A binder for this site on a Bacillales acylphosphatase faces a mixed chemical problem: a helix rich in glutamates runs beside a strand bearing aromatic and aliphatic side chains, and one compact surface has to complement both.

The target sequence is: MNKRAHIKMHGDVDGVGFRFLVKQKAQSLGLKGYCKKKENKHIVIDIEGALNDLEELVEYIQKGVSPLSATNAFEIEFFDDLKGYTSMQSDIV

The binder is a nanobody (VHH), which starts as: QLQLVESGGGLVQAGGSMRLSCAASRNILRIEVGWHRQAPGKQRELVAKVFREATNYADSVKGRFTISRDNTKNTVYLQMNSLKVEDTAVYYCAALDFADSRTYWGQGTQVTVSS

Here is the predicted structure of the unmutated complex.
């Protein structure tokens, strides 16, 4: 039932609005994990919770929370192993 | 398990159109299905994918390619318009089943765009 999703958005993604919107949506779904910008200007999301809530987040991201959500480097992988996150974190204040 | 069968590839002139089909062996409502392509000497790259109501496209095909699905036939389509020589590749259908955390691949269909 509970899964962990690891999402990589590659390319030159300006993530200020994107990371904020992803954090807000994930919090509203009760999901926990992180969303942060990495070197080489890509964004990594590692997030866990109920599968139905993760599916809703994935659809939200794919609908284009920002103009850059259509980049060709958008990858998702699912895992059964949970990390035990206690909150939803982002590197945007 | 999930089997995927691609069809619709072939030879087409630049500026032309082509439609690829990917038939799935079971219901795809809770599955992300998409197309990847690999040109000779290049890495496999995402072209387009669909999950529920959401689609995602590579920048290089945006505005030219359209992904759609027919849930009654468990089939995903890629309509390719305004084709360019650089679109030449083997196109693979891929499906990510969120419930079993597995990605399934078809065997690929060749698309060749001639100038």
């Amino acid at each position: 039932m509970n899964k962990r999703a690891h999402i990589k958005m590659h390319g030159d993604v300006d993530g200020v609005g994107f990371r904020f919107l992803v954090k807000q949506k994930a919090q509203s779904l009760g999901l926990k994990g992180y969303c942060k910008k990495k070197e080489n200007k890509h964004i990594v999301i590692d997030i866990e919770g109920a599968l139905n809530d993760l599916e809703e987040l994935v659809e939200y991201i794919q609908k284009g929370v920002s103009p850059l959500s259509a980049t060709n480097a958008f990858e998702i992988e699912f895992f059964d192993d949970l990390k035990g996150y206690t909150s939803m974190q982002s590197d945007i204040v | 398990q999930l089997q995927l069968v691609e069809s619709g590839g072939g030879l087409v002139q630049a500026g032309g159109s082509m439609r690829l089909s990917c038939a799935a062996s079971r219901n795809i409502l809770r599955i992300e299905v998409g197309w990847h392509r690999q040109a000779p000497g290049k890495q496999r790259e995402l072209v387009a994918k669909v999950f529920r109501e959401a689609t995602n496209y590579a920048d290089s095909v945006k505005g030219r390619f359209t992904i759609s699905r027919d849930n009654t036939k468990n089939t995903v389509y890629l309509q390719m318009n305004s084709l360019k020589v650089e679109d030449t590749a083997v196109y693979y259908c891929a499906a990510l089943d969120f419930a079993d955390s597995r990605t399934y691949w078809g065997q690929g269909t060749q698309v060749t765009v001639s100038s």

Every structure and binding outcome here comes from prediction, and none has been measured. Residues are numbered sequentially along each chain, not by an antibody scheme. Each round mutates the running best, and a mutation is carried forward only where stated.

## Round 1: F98->I

In the binder's CDR3, F98->I replaces a ring that rests against target E55, V58 and F78. Predicted binding is weaker. No reliable pose emerges, which suggests that the smaller, branched isoleucine cannot span helix and strand as the ring does.

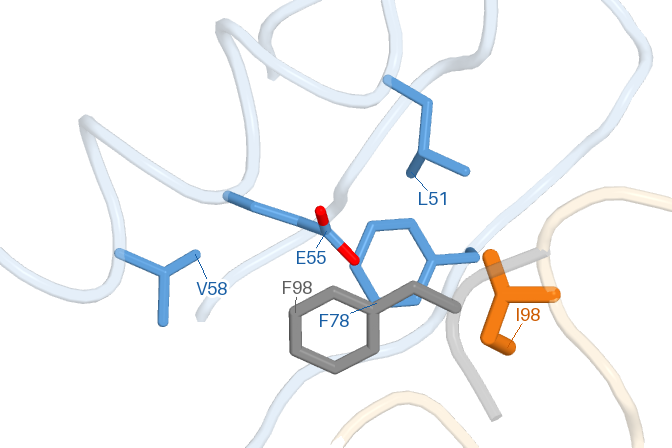
F98->I near target L51, E55, V58 and F78, with the old side chain gray, the new one orange and target residues blue. In every panel, a dashed line is a polar contact in that particular model; the text counts only contacts that most of the models share.

## Round 2: S101->Y

Also in CDR3, S101 hydrogen-bonds to target K3 and lies against target F78. With S101->Y, the nanobody is predicted to bind more weakly. Its placement becomes uncertain, perhaps because tyrosine is too bulky here.

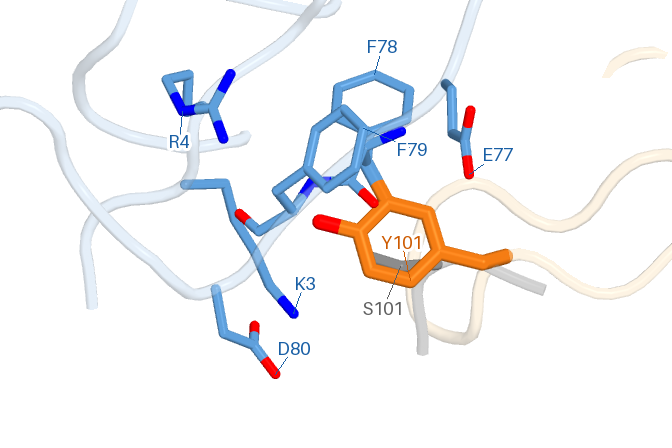
S101->Y beside target K3, F78, F79 and D80.

## Round 3: E32->T

E32->T shortens and neutralizes a CDR1 side chain that only grazes target V58, Q62 and I76. The result is weaker predicted binding, with no dependable pose. Removing the charge is apparently not enough to help.

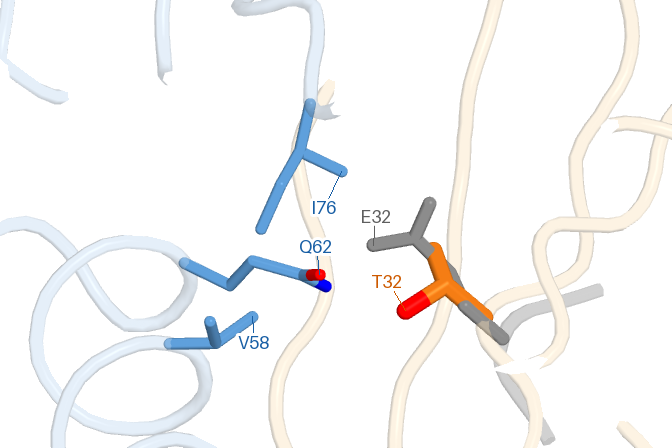
E32->T facing target V58, Q62 and I76.

## Round 4: K49->S

K49 in CDR2 lies along target F74 and hydrogen-bonds to its backbone. K49->S weakens predicted binding. The complex is poorly defined, and serine is probably too short to keep lysine's hold on the strand.

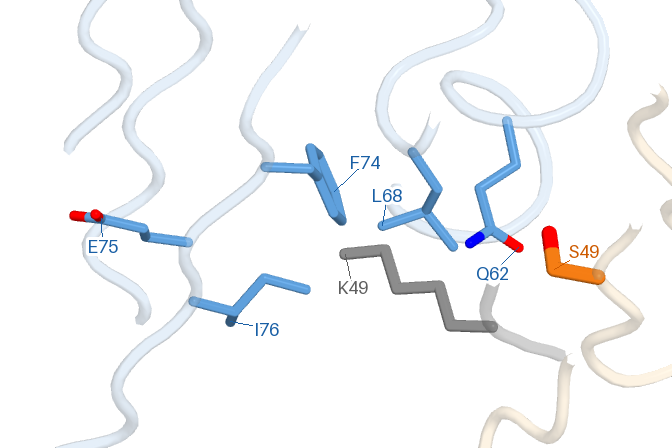
K49->S near target Q62, F74 and I76.

## Round 5: R52->L

R52->L removes a CDR2 arginine that presses against target E59 and forms a salt bridge with it. The variant is predicted to bind more weakly. It finds no convincing pose, plausibly because leucine offers the acidic helix neither charge nor hydrogen bonds.

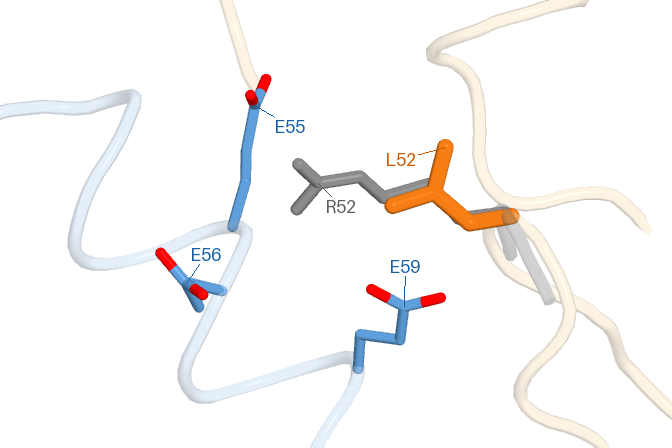
R52->L laid onto the earlier design's pose, by target E55, E56 and E59.

## Round 6: E32->M

E32->M puts a flexible, nonpolar chain in place of the glutamate that skims target V58, Q62 and I76. Predicted binding is far stronger, and this becomes the running best.

M32 settles against target I76. Elsewhere, binder K49 gains a backbone hydrogen bond to target Q62, and binder R52 adds packing and a salt bridge with target E55. Methionine seems to combine hydrophobicity with the reach that threonine lacks, which may also seat CDR2 more closely.

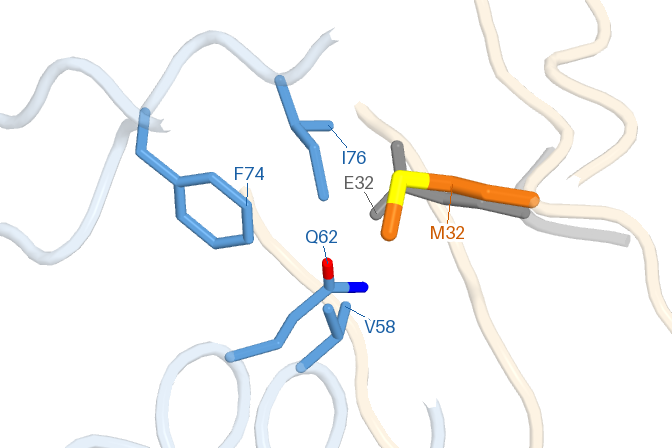
E32->M among target V58, Q62, F74 and I76.

## Round 7: R52->H

Binder R52 now pairs with target E55, E56 and E59. After R52->H, predicted binding is weaker. Histidine touches and hydrogen-bonds to E59 alone, and binder E53 loses its backbone hydrogen bond to that glutamate. A shorter, mostly neutral side chain presumably cannot serve the whole acidic cluster.

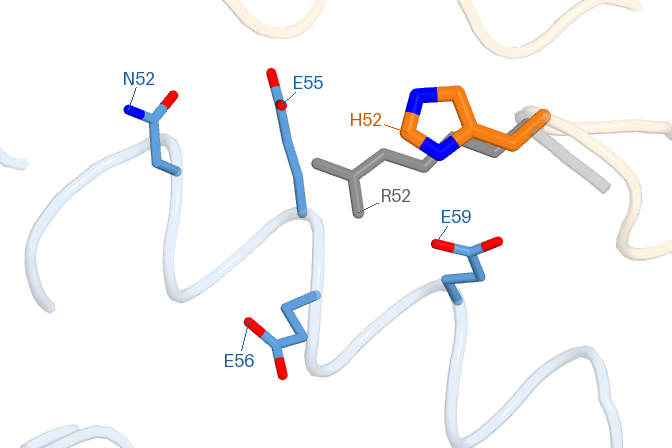
R52->H opposite target N52, E55, E56 and E59.

## Round 8: L29->A

L29->A trims a CDR1 residue that has no lasting contact with the target. The nanobody is predicted to bind more tightly, so A29 joins M32 in the running best.

Alanine makes no steady contact either. Binder L46 now meets target A73, while binder E53 loses its backbone hydrogen bond to target E59. The effect may be indirect, through loop shape, but the contacts do not settle it.

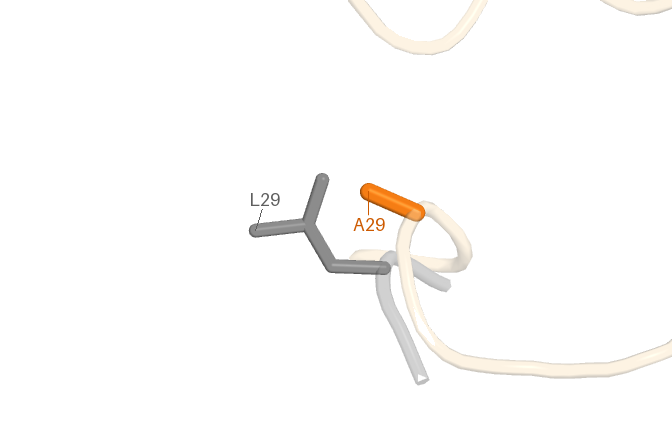
L29->A, with no target residue close enough to draw.

## Round 9: A99->M

In CDR3, A99 hydrogen-bonds through its backbone to target K3. A99->M leaves predicted binding about the same and is not kept. Methionine preserves that bond and reaches target M1 and L51, but binder L46 parts from target A73 and binder F98 from target V58. The gains and losses may cancel.

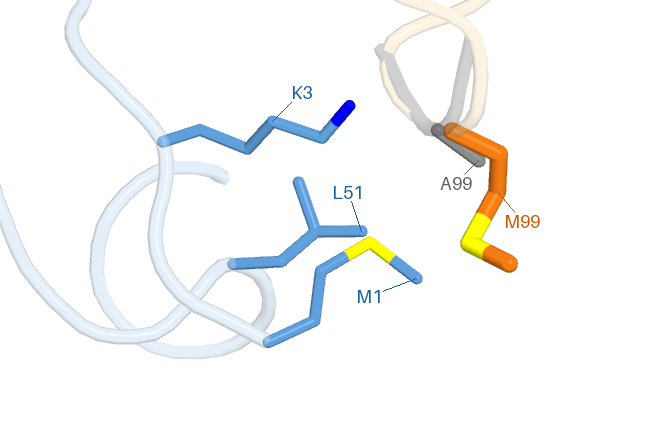
A99->M near target M1, K3 and L51.

## Round 10: S101->F

In the running best, S101 hydrogen-bonds to target K3 and D80 and nestles against target F78 and F79. S101->F makes predicted binding far weaker, and no trustworthy pose remains. Phenylalanine lacks the hydroxyl and, like tyrosine, probably crowds the site.

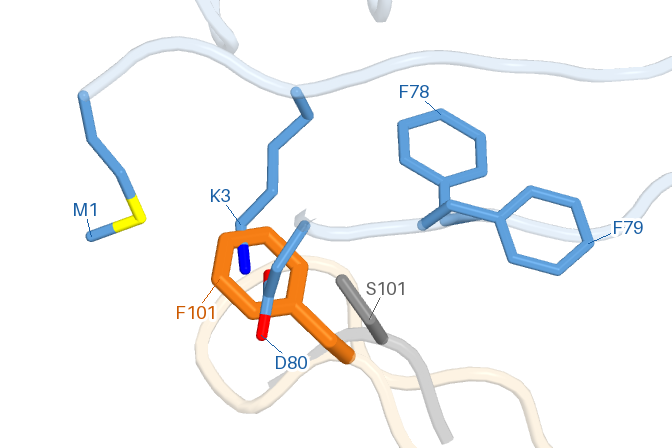
S101->F laid onto the earlier design's pose, by target K3, F78, F79 and D80.

## Round 11: S101->G

S101->G strips away the same serine side chain, next to target K3, F78, F79 and D80. This variant is predicted to bind much more weakly.

Glycine merely brushes F78. Binder M32 and L46 lose their packing with target I76 and A73, and binder K49 loses its backbone bond to target Q62. Serine may therefore steady the loop in a way that supports distant contacts.

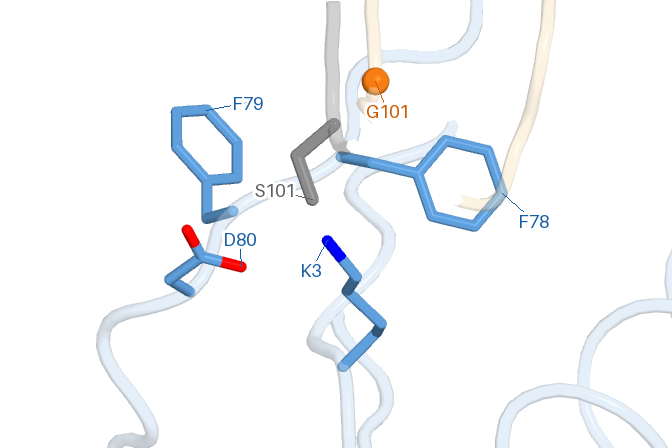
S101->G beside target K3, F78, F79 and D80.

## Round 12: Y57->V

Y57->V alters a CDR2 residue in only glancing contact with target A73. Predicted binding weakens.

Valine has no stable partner on the target. Although binder E53 regains its bond to target E59, binder R52 lets go of target E55, and binder N56 stops packing against target F74. The tyrosine may help position its CDR2 neighbors.

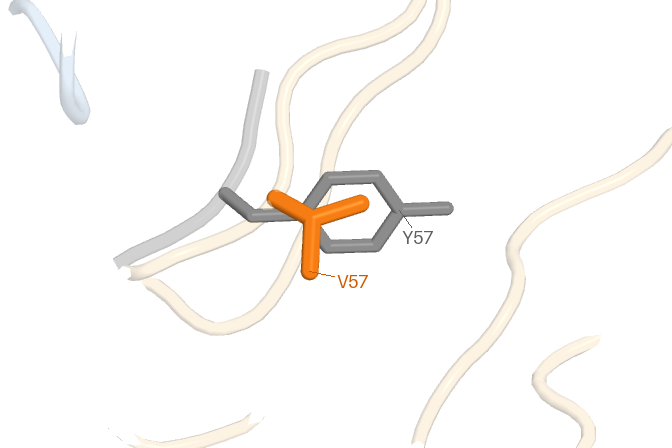
Y57->V, with no target residue near enough to show.

## Round 13: L96->I

L96 in CDR3 sits against target I76, and L96->I swaps it for its isomer. The prediction is for weaker binding. Isoleucine still touches I76, so the contacts leave the loss unexplained, though branching nearer the backbone may fit less well.

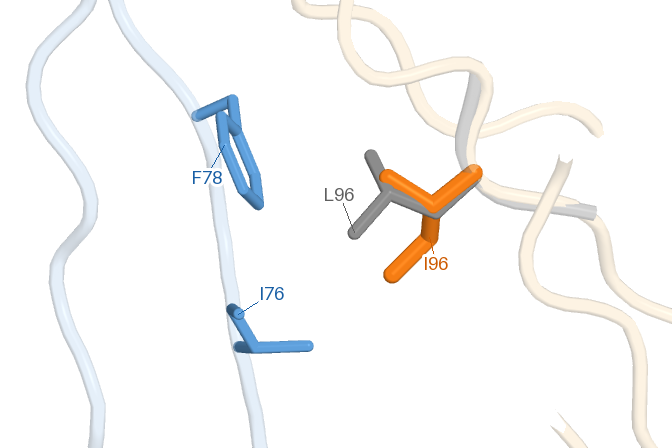
L96->I next to target I76 and F78.

## Round 14: S101->N

S101->N substitutes an amide for the serine that bonds to target K3 and D80 beside target F78 and F79. The nanobody is predicted to bind more weakly.

Asparagine keeps these contacts, and binder E53, A54 and F98 gain others. However, binder N56 loses its packing and hydrogen bond with target F74, and binder L46 leaves target A73. Accommodating the larger residue may shift the binder away from that end of the strand.

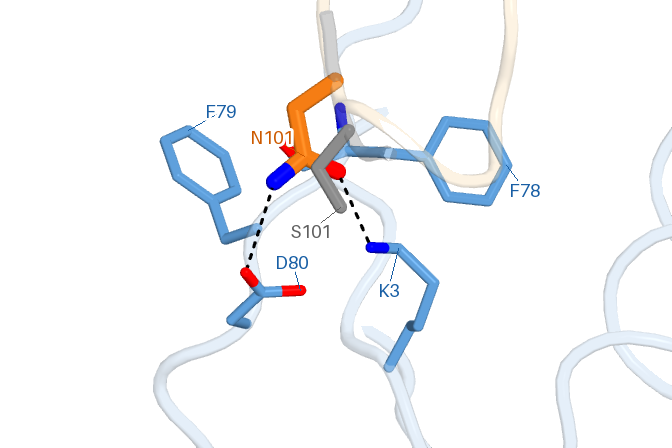
S101->N among target K3, F78, F79 and D80.

## Round 15: R52->T

R52->T places a small polar residue where arginine bridges to target E55, E56 and E59. Weaker predicted binding follows. Threonine contacts and hydrogen-bonds to E59 only, and binder L46 slips off target A73. A neutral hydrogen bond appears to be a poor substitute for charge pairing.

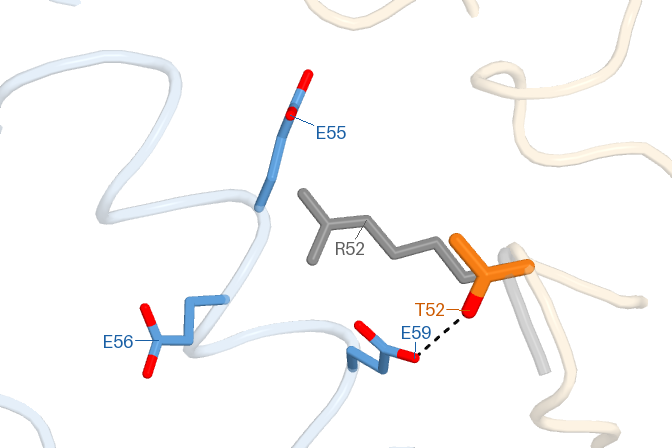
R52->T facing target E55, E56 and E59.

## Round 16: R52->H

R52->H again replaces the partner of target E55, E56 and E59, now in a binder carrying A29. This time predicted binding is far weaker. Histidine once more engages just E59, and binder L46 loses target A73. The missing salt bridges are the likely cost, though why it is larger here is unclear.

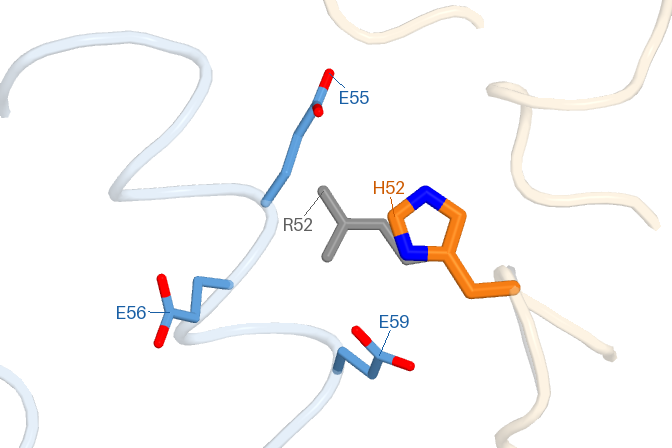
R52->H beside target E55, E56 and E59.

## Round 17: F51->K

The ring of F51 in CDR2 lies across target E55 and E59, and F51->K puts a positive charge there. Predicted binding is much weaker, with no well-defined pose. Glutamates have nonpolar stems as well as charged tips, and a flat ring probably covers those stems better than lysine can.

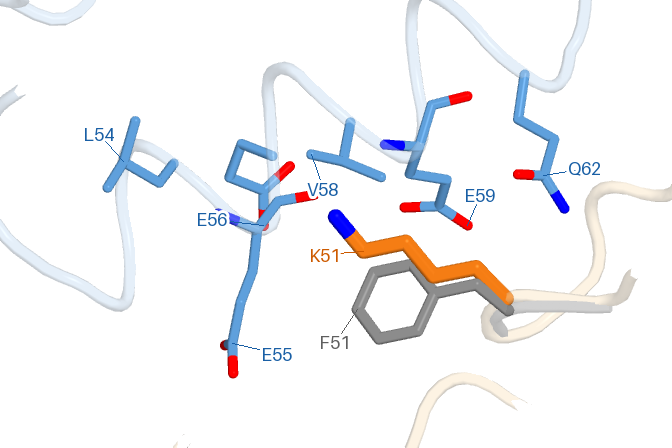
F51->K laid onto the earlier design's pose, near target E55, V58, E59 and Q62.

## Round 18: D100->E

D100->E lengthens an acidic CDR3 residue that scarcely reaches target K3. The variant is predicted to bind more tightly and becomes the running best.

E100 also only grazes K3, and binder L46 loses its contact with target A73, so the contacts do not account for the gain. A more favorable loop conformation is one possibility.

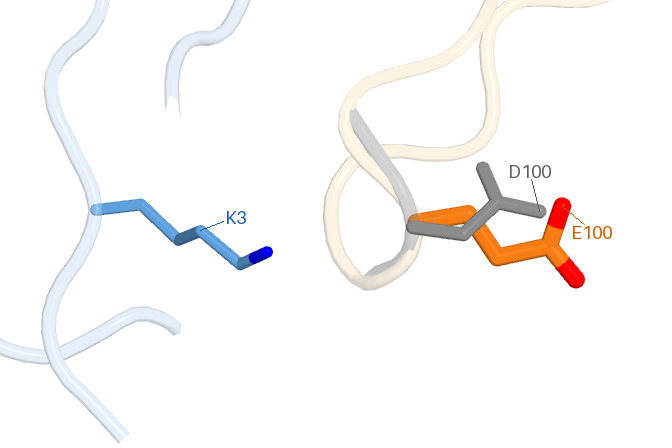
D100->E near target K3.

## What the target favors

The best design overall carries L29->A, E32->M and D100->E. Its interface is modelled with confidence, and it is predicted to bind far more tightly than the start.

Its sequence is: QLQLVESGGGLVQAGGSMRLSCAASRNIARIMVGWHRQAPGKQRELVAKVFREATNYADSVKGRFTISRDNTKNTVYLQMNSLKVEDTAVYYCAALDFAESRTYWGQGTQVTVSS

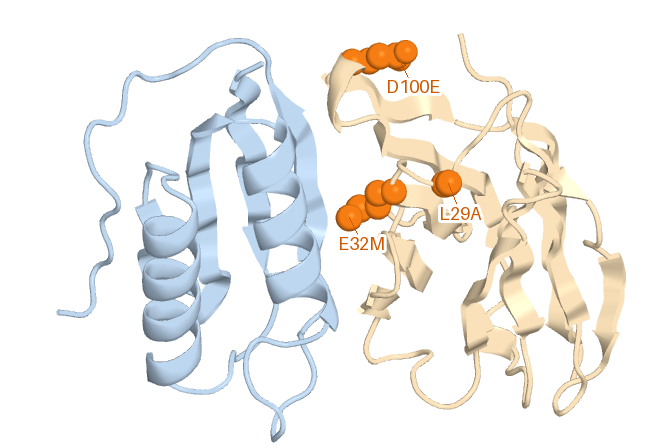
The final complex, with the target pale blue, the binder pale orange and the side chains that differ from the start as orange spheres.

Against the target's acidic helix, the predictions favor a long, positive side chain at binder position 52 and aromatic rings at 51 and 98, with binder R30 adding a salt bridge to target E55. Along the strand, they favor binder M32 and L96 as nonpolar partners for target I76, while binder K49 and N56 hydrogen-bond to the backbone of target F74. Binder position 101 does best with a small, polar serine linking target K3 and D80. At the binder's margins, A29, Y57 and E100 are preferred for less certain reasons.

The predictions disfavor neutral replacements for binder R52, enlarging or removing the side chain at 101, shortening K49, and the beta-branched residues tried at 32, 57, 96 and 98. They also argue against trading the ring at binder position 51 for a positive charge, however acidic its surroundings.